The chemical problem at this site is one of mixed character. The target, the bacterial addiction module toxin RelE, presents a greasy surface built from Leu33, Leu47, Phe59 and Ile62, with Trp25 and Ile28 nearby, and acidic residues surround it: Glu30, Asp40, Glu41, Asp45, Asp63 and Glu67. A binder must bury nonpolar side chains against the first group while answering the negative charge of the second.

The target sequence is: MILTFYIISDIIIVQSKPTGFAGRWSLIREVELYSTADGDEPVADFLNSLPPKHQAKAFHEIDLLAEFGNALKEPYVKHIKGDIWELRIRFSSDISRIFYFTWQADTIVLLHGFVKKTQKTPPREIGTAQKRMEDFKHRNS

The starting binder, a 69-residue three-helix minibinder, is: MKRLKVKKSLLMRHLRILFKYLYAKYPEKKEEFKKVFEEVEKIGKVGDEESIKKLKKIVKKAKEYLKNP

Its helix 1 lies along most of this surface, and helices 2 and 3 add contacts at the edges. Each candidate below carries two substitutions and is compared with the parent, the best design so far. All structures and outcomes here are computed; none is measured.

Candidate 1: p.Lys61Asn and p.Leu66Met

Both substitutions sit in helix 3. In the parent, binder Lys61 has no steady contact with the target, whereas Leu66 packs against target Trp25. The pair is predicted to impair binding, and the parent stays. Met66 still covers Trp25 and adds a hydrogen bond from its own backbone to that residue, while Asn61 only grazes Ile12. The pose moves, however, and binder Ile17 loses target Glu67. That lost contact may contribute, though the pair does not show which substitution is responsible.

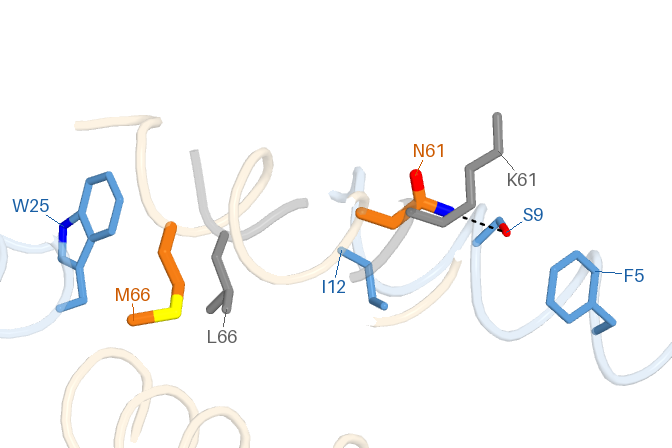
p.Lys61Asn and p.Leu66Met near target Phe5, Ser9, Ile12 and Trp25, with the old side chains gray, the new ones orange and the target's blue. Here and below, any dashes link polar atoms that lie close in one sampled model; the text follows the consensus of the predictions, so the two can differ.

Candidate 2: p.Glu28Arg and p.Lys67Arg

Binder Glu28, in a loop, makes only slight contact with target Val14; Lys67, in helix 3, rests on Trp25. The score predicts essentially no change, so the parent is retained. Arg67 keeps the Trp25 contact and Arg28 finds no steady partner. Elsewhere, binder Leu10, His14 and Lys63 gain contacts with Val31, Glu30 and Trp25, while Ile17 loses Asp63. The like charge of lysine and arginine probably explains why position 67 tolerates the exchange.

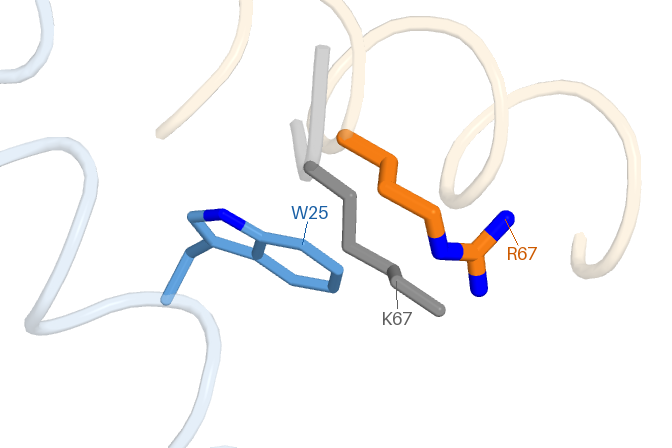
p.Lys67Arg beside target Trp25.

Candidate 3: p.Tyr21Ser and p.Asn68Lys

Tyr21, in helix 1, is among the binder's busiest residues: it packs on target Phe21, Ala22, Arg24, Trp25, Ile28 and Glu67, and hydrogen-bonds to Glu67. Asn68 has no steady contact. This candidate is predicted to bind far worse, and the parent is unchanged. The model gives no reliable placement for the new side chains. Serine is much smaller and lacks the aromatic ring, so a loss of packing at position 21 is the likely reason.

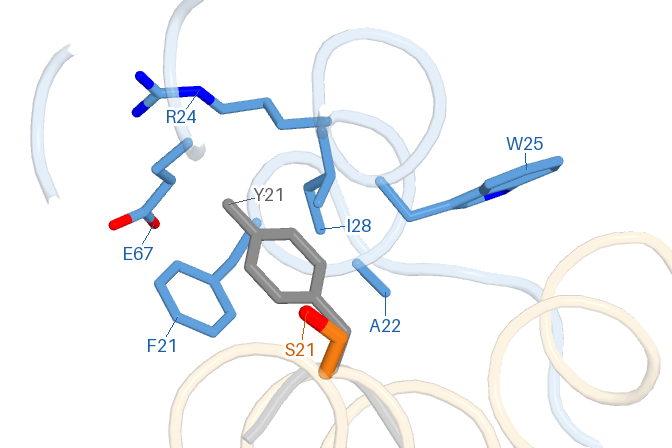
p.Tyr21Ser, laid onto the parent's pose, with target Phe21, Ala22, Arg24, Trp25, Ile28 and Glu67.

Candidate 4: p.Lys7Arg and p.Leu66Ile

Binder Lys7, in helix 1, forms a salt bridge with target Glu41, and Leu66 packs on Trp25. Together the substitutions are expected to hurt binding badly, so neither is kept. Yet Arg7 retains the salt bridge and Ile66 still meets Trp25. The pose shifts: Leu10 gains Val31, while Tyr21 loses its packing on Glu67 and Lys63 its packing on Glu30. These changes do not obviously account for so large a predicted loss.

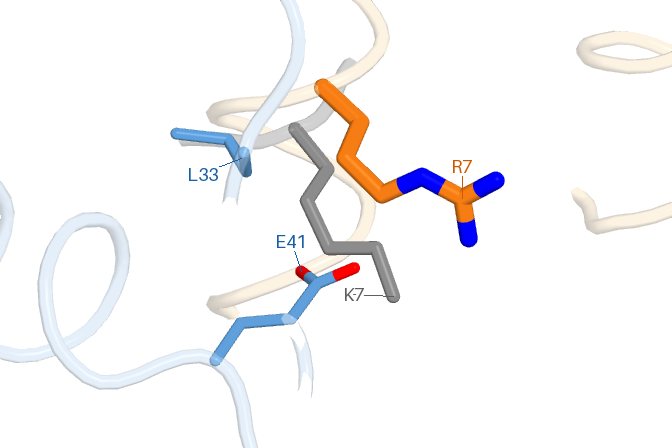
p.Lys7Arg with target Leu33 and Glu41.

Candidate 5: p.Lys2Arg and p.Arg3Lys

Lys2 offers a backbone hydrogen bond to target Asn48. Arg3, at the start of helix 1, packs on Asp40 and Ala44 and forms salt bridges with Asp40 and Asp45. By the score this candidate is on a par with the parent, which remains in place. Arg2 keeps the backbone hydrogen bond; Lys3 gives up the old contacts, packs on Glu41 and hydrogen-bonds to the backbone of Gly39. Both exchanges conserve positive charge, which plausibly suits this acidic edge.

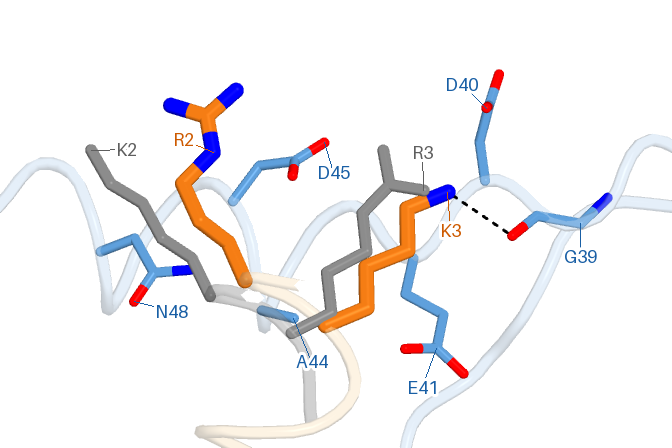
p.Lys2Arg and p.Arg3Lys with target Gly39, Asp40, Glu41, Ala44, Asp45 and Asn48.

Candidate 6: p.Lys29Ser and p.Ile58Met

Lys29, in a loop, lightly touches target Ile12, and Ile58, in helix 3, packs on Thr4. Predicted binding is again about level with the parent, and the substitutions are not carried forward. Ser29 keeps its light touch, while Met58 moves to Phe5. Binder Leu10, His14 and Lys63 gain contacts, but Leu10 loses Ile62, Ile17 loses Asp63 and Tyr21 loses Glu67. Position 58 stays nonpolar, which may be why the exchange is tolerated.

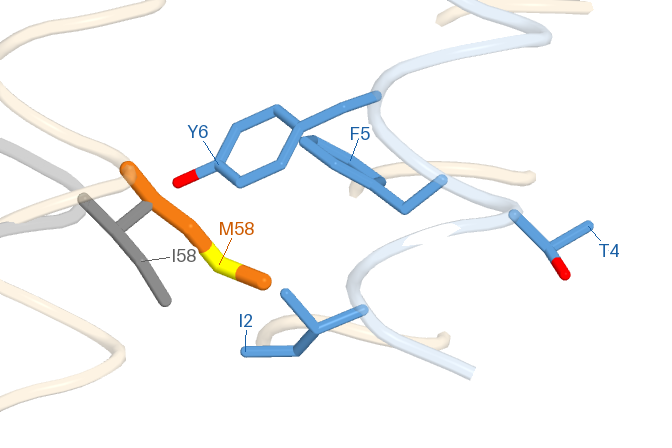
p.Ile58Met with target Ile2, Thr4, Phe5 and Tyr6.

Candidate 7: p.Tyr21Phe and p.Glu32Asp

Position 21 returns, this time keeping the ring but removing the hydroxyl that lets Tyr21 hydrogen-bond to target Glu67. Glu32, in helix 2, just reaches Ile7. The result is a large predicted loss, and the parent stands. No trustworthy pose shows where the new residues settle. Loss of the polar group beside Glu67 is a reasonable suspect, although p.Glu32Asp changes at the same time.

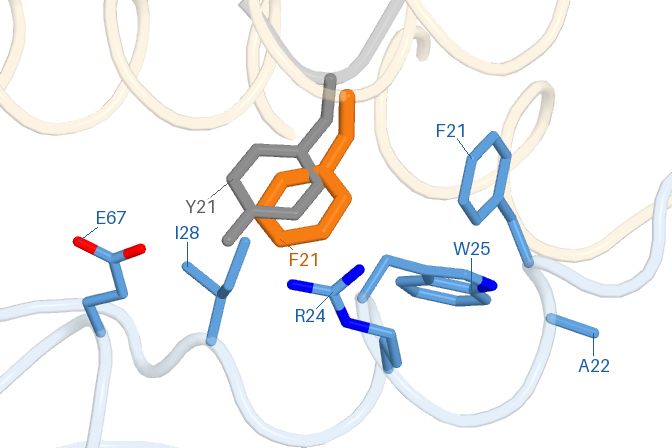
p.Tyr21Phe with target Phe21, Ala22, Arg24, Trp25, Ile28 and Glu67.

Candidate 8: p.Val6Asp and p.Lys29His

Binder Val6, in helix 1, packs on target Ala44, Leu47 and Phe59; Lys29 has its slight contact with Ile12. The candidate is far inferior by the score, and both substitutions are dropped. Its contacts cannot be read with confidence. An aspartate at position 6 would set a charged group against a nonpolar surface, which probably costs binding.

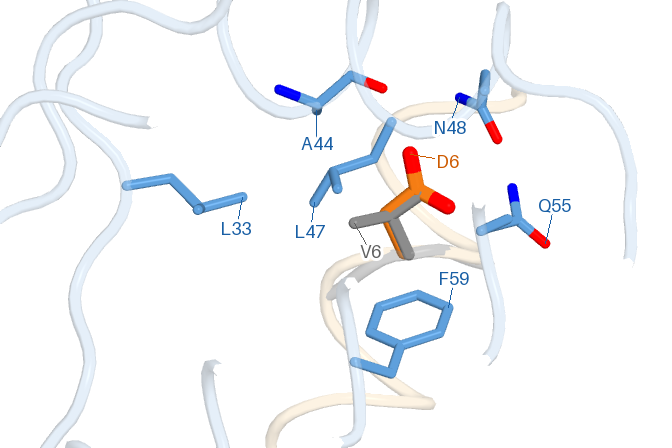
p.Val6Asp, laid onto the parent's pose, with target Leu33, Ala44, Leu47, Asn48, Gln55 and Phe59.

Candidate 9: p.Arg13Glu and p.Lys60Met

Binder Arg13, in helix 1, packs on target Phe59 and Asp63 and forms a salt bridge with Asp63. Lys60, in helix 3, only brushes Glu30. Binding is predicted to be much worse, leaving the parent as it was. The new interface is not confidently modelled. Glu13 would replace attraction to Asp63 with repulsion between like charges, the likeliest reason visible here.

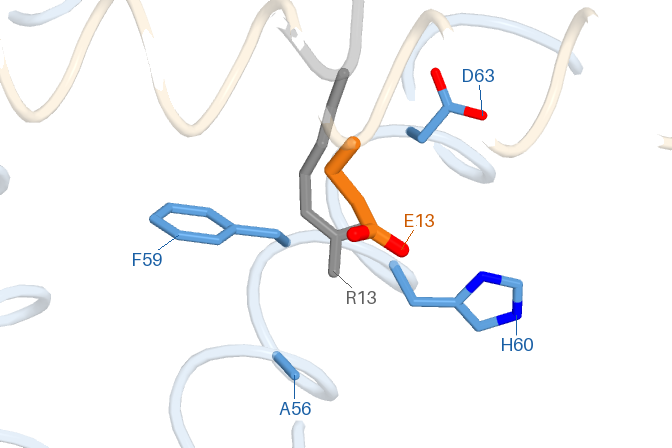
p.Arg13Glu with target Ala56, Phe59, His60 and Asp63.

Candidate 10: p.Lys56Arg and p.Lys63Arg

Both positions lie in helix 3. Lys56 has no steady target contact; Lys63 packs on target Glu30 and forms a salt bridge with it. The pair is predicted to improve binding, so both arginines enter the new parent. Arg63 keeps its contacts with Glu30 and adds a side-chain hydrogen bond to the backbone of Ile28, while Arg56 remains without a partner. Lys2 and Val6 also gain packing on Asn48, and the backbone of Leu66 hydrogen-bonds to Trp25. Arginine's larger polar group may help at position 63, but the pair does not isolate its effect.

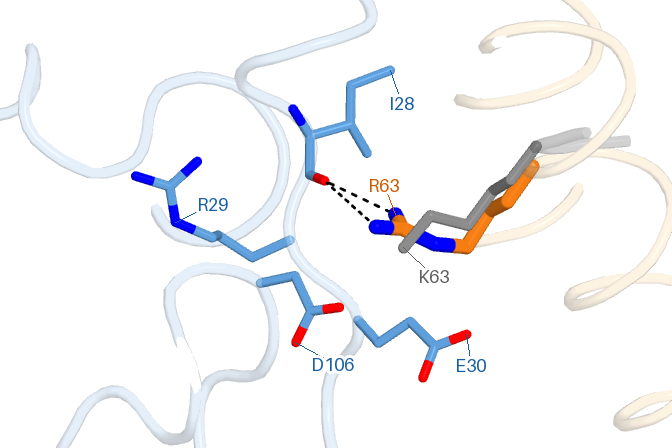
p.Lys63Arg with target Ile28, Arg29, Glu30 and Asp106.

Candidate 11: p.Arg3Glu and p.Tyr21Phe

In the new parent, binder Arg3 packs on target Ala44 and bridges to Asp45, while Tyr21 packs on Phe21, Arg24, Trp25, Ile28 and Glu67 and keeps its hydrogen bond to Glu67. The combination is expected to hurt binding severely, and the parent is retained. No confident contacts emerge. Glu3 would bring negative charge towards Asp45, and Phe21 again lacks the hydroxyl; either could contribute.

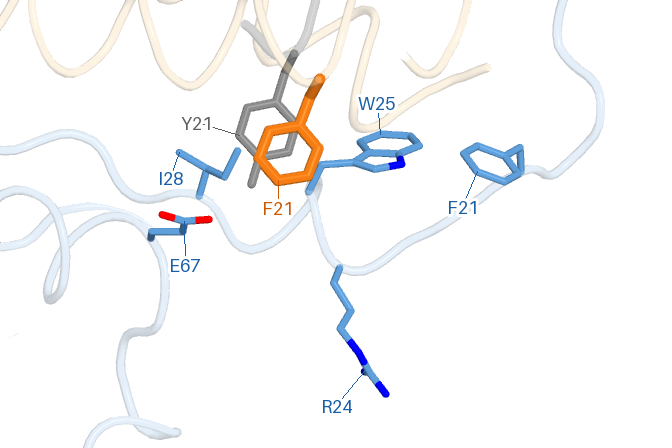
p.Tyr21Phe with target Phe21, Arg24, Trp25, Ile28 and Glu67.

Candidate 12: p.Ile17Glu and p.Glu32Leu

Binder Ile17, in helix 1, packs on target Asp63 and Glu67; Glu32 has no steady contact. A large predicted loss follows, and neither substitution is kept. Leu32 gains packing on Ile11, but Glu17 merely grazes Ile28, and Tyr21 loses its packing on Glu67 as the pose shifts. Placing a negative charge near Asp63 and Glu67 is the probable problem.

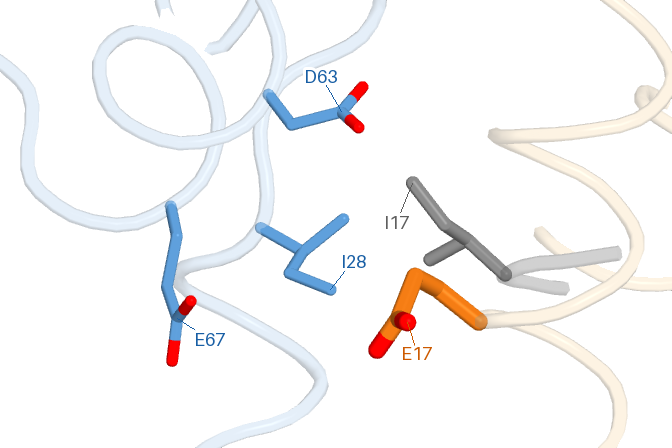
p.Ile17Glu with target Ile28, Asp63 and Glu67.

Candidate 13: p.Arg13Lys and p.Lys20Glu

Arg13 again packs on target Phe59 and Asp63 and bridges to Asp63. Lys20, further along helix 1, forms a salt bridge with Glu67. The candidate is predicted to bind far worse than the parent, which does not change. Its side chains have no dependable placement. Lys13 preserves positive charge, whereas Glu20 would face Glu67 with like charge, so repulsion there is a plausible cause, though not an isolated one.

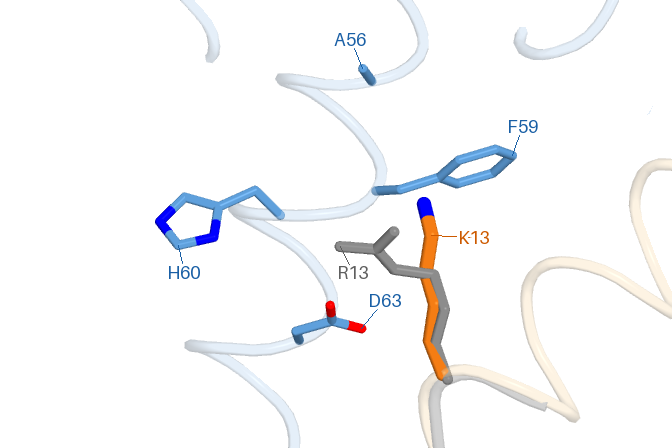
p.Arg13Lys, laid onto the parent's pose, with target Ala56, Phe59, His60 and Asp63.

Candidate 14: p.His14Arg and p.Lys53Arg

His14, in helix 1, lightly touches target Ile28, Arg29, Glu30 and Ala66; Lys53, in helix 3, touches nothing steadily. The score predicts impaired binding, and the parent is kept. Arg14 packs on Val31 and Ala66, but the pose shifts: Val6 loses Ala44, Ile17 loses Glu67 and Lys20 loses its salt bridge with Glu67. The missing charge pair probably outweighs the new packing.

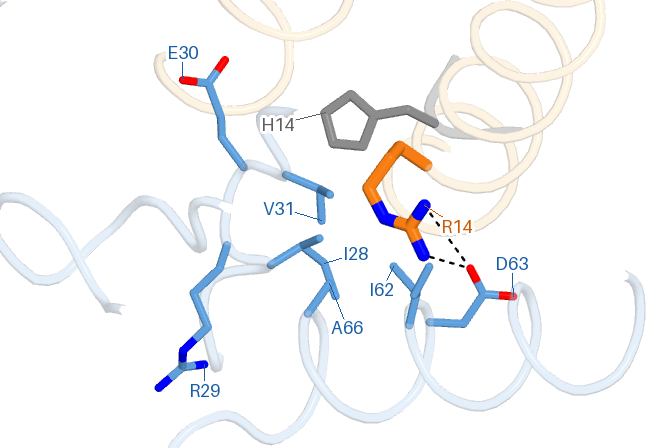
p.His14Arg with target Ile28, Arg29, Glu30, Val31, Ile62, Asp63 and Ala66.

Candidate 15: p.Arg3Tyr and p.Lys5Phe

Arg3 packs on target Ala44 and forms a salt bridge with Asp45, and Lys5, also in helix 1, has no steady contact. There is a predicted gain, so Tyr3 and Phe5 join the parent. Tyr3 packs on Ala44 and Asp45 without the salt bridge; Phe5 lightly meets Gln55 and Phe59, and Lys2 loses its packing on Asn48. Added aromatic surface may compensate for the lost charge pair, but the contributions of the two residues remain unseparated.

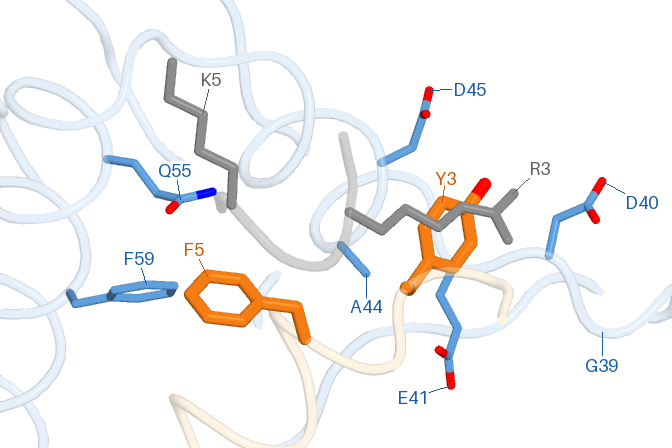
p.Arg3Tyr and p.Lys5Phe with target Gly39, Asp40, Glu41, Ala44, Asp45, Gln55 and Phe59.

Candidate 16: p.Arg13Phe and p.Lys25Val

Binder Arg13 still packs on target Phe59 and Asp63 and holds its salt bridge with Asp63. Lys25, near the end of helix 1, has no steady contact. This pair is predicted to impair binding strongly and is not carried forward. The model does not settle on a reliable interface. Phenylalanine could offer a ring to Phe59 but cannot answer the charge of Asp63, which may explain the loss.

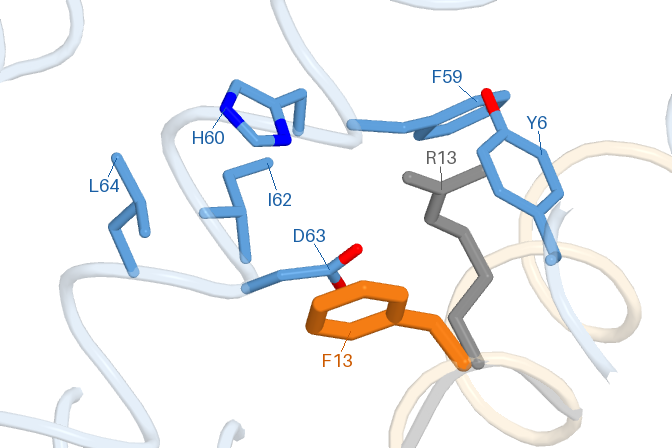
p.Arg13Phe, laid onto the parent's pose, with target Tyr6, Phe59, His60, Ile62, Asp63 and Leu64.

Candidate 17: p.Leu10Phe and p.Ile17Ser

Leu10 sits mid-interface in helix 1, packed on target Leu33, Phe59 and Ile62. Ile17 packs on Ile28, Asp63 and Glu67. Much worse binding is predicted, and the parent remains. The new contacts are not resolved with confidence. Phe10 is larger than leucine, and Ser17 is smaller and more polar than isoleucine; poorer packing at either position could be responsible.

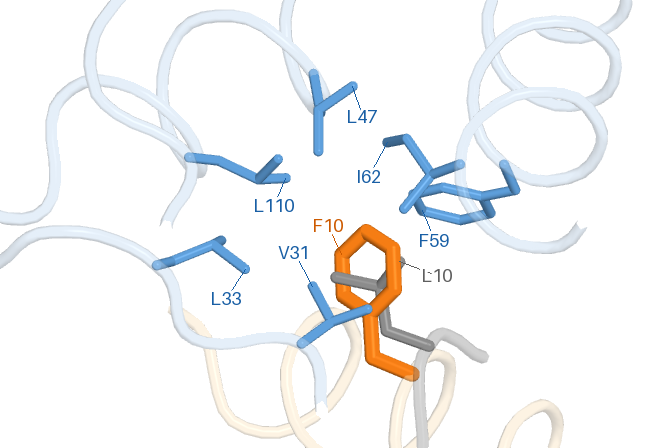
p.Leu10Phe with target Val31, Leu33, Leu47, Phe59, Ile62 and Leu110.

Candidate 18: p.Ser9Gln and p.Lys20Arg

Both residues are in helix 1: Ser9 packs on target Phe59, and Lys20 forms a salt bridge with Glu67. The candidate is superior by the score, and both substitutions pass into the parent. Gln9 still packs on Phe59 and Arg20 keeps the salt bridge. Tyr3 gains packing on Asp40 and a side-chain hydrogen bond to the backbone of Glu41, while Val6 loses Asn48 and Tyr21 loses Arg24. Position 20 conserves its positive charge, but the contacts do not reveal which substitution produces the predicted gain.

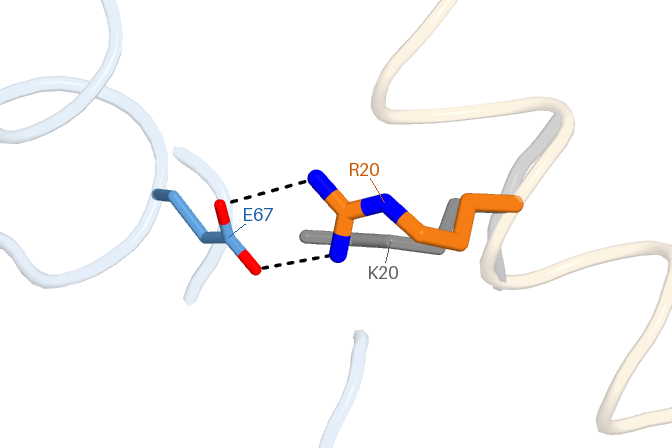
p.Lys20Arg with target Glu67, the old binder laid onto the new pose.

Candidate 19: p.Leu10Lys and p.Glu32Asp

Leu10 retains its packing on target Leu33, Phe59 and Ile62, and Glu32 has no steady contact. The substitutions are expected to hurt binding greatly, and the parent stands. No confident pose is available for comparison. Lys10 would bring a charge into nonpolar surroundings, the likely reason for the loss.

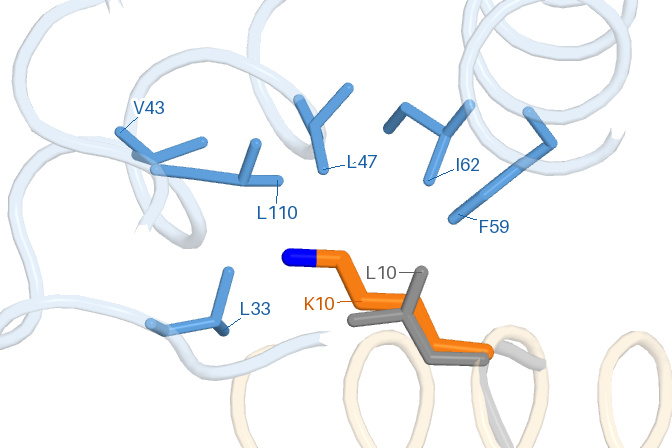
p.Leu10Lys, laid onto the parent's pose, with target Leu33, Val43, Leu47, Phe59, Ile62 and Leu110.

The best design

The parent after candidate 18 is therefore the best design overall, and it is predicted to bind far better than the starting binder. It carries p.Arg3Tyr, p.Lys5Phe, p.Ser9Gln, p.Lys20Arg, p.Lys56Arg and p.Lys63Arg: MKYLFVKKQLLMRHLRILFRYLYAKYPEKKEEFKKVFEEVEKIGKVGDEESIKKLRKIVKKAREYLKNP

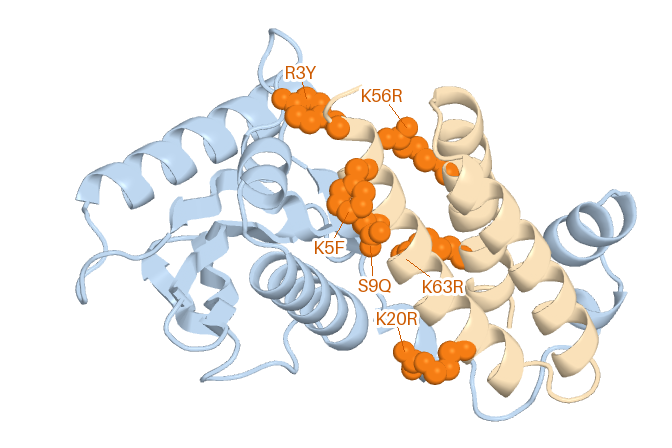
The whole final complex, target pale blue and binder pale orange, with the side chains that differ from the start as orange spheres.

What this target wants from a binder

The predictions favor a helix 1 that carries most of the interface. Its nonpolar core is Val6, Leu10 and Ile17, facing target residues that include Leu47, Phe59, Ile62 and Ile28. Charged replacements at all three positions accompany large predicted losses, as do Phe10 and Ser17, so compact nonpolar side chains look safest, although every test comes with a second substitution.

Around that core, positive charge suits the acidic rim: Lys7 meets Glu41, Arg13 meets Asp63, Arg20 meets Glu67 and Arg63 meets Glu30. Arginine is the only residue at position 13 that escapes a large predicted loss; even lysine fares badly, though alongside Glu20. Position 21 favors tyrosine, whose ring and hydroxyl both make contacts; serine and phenylalanine accompany large losses.

Position 3 is more flexible. Lysine is neutral there, and tyrosine belongs to a predicted gain, while glutamate appears in a much weaker candidate. Leu66 is best left alone, since methionine and isoleucine both occur in weaker pairs. Above all, the predictions advise against negative charge facing the acidic rim and charged groups facing the nonpolar core.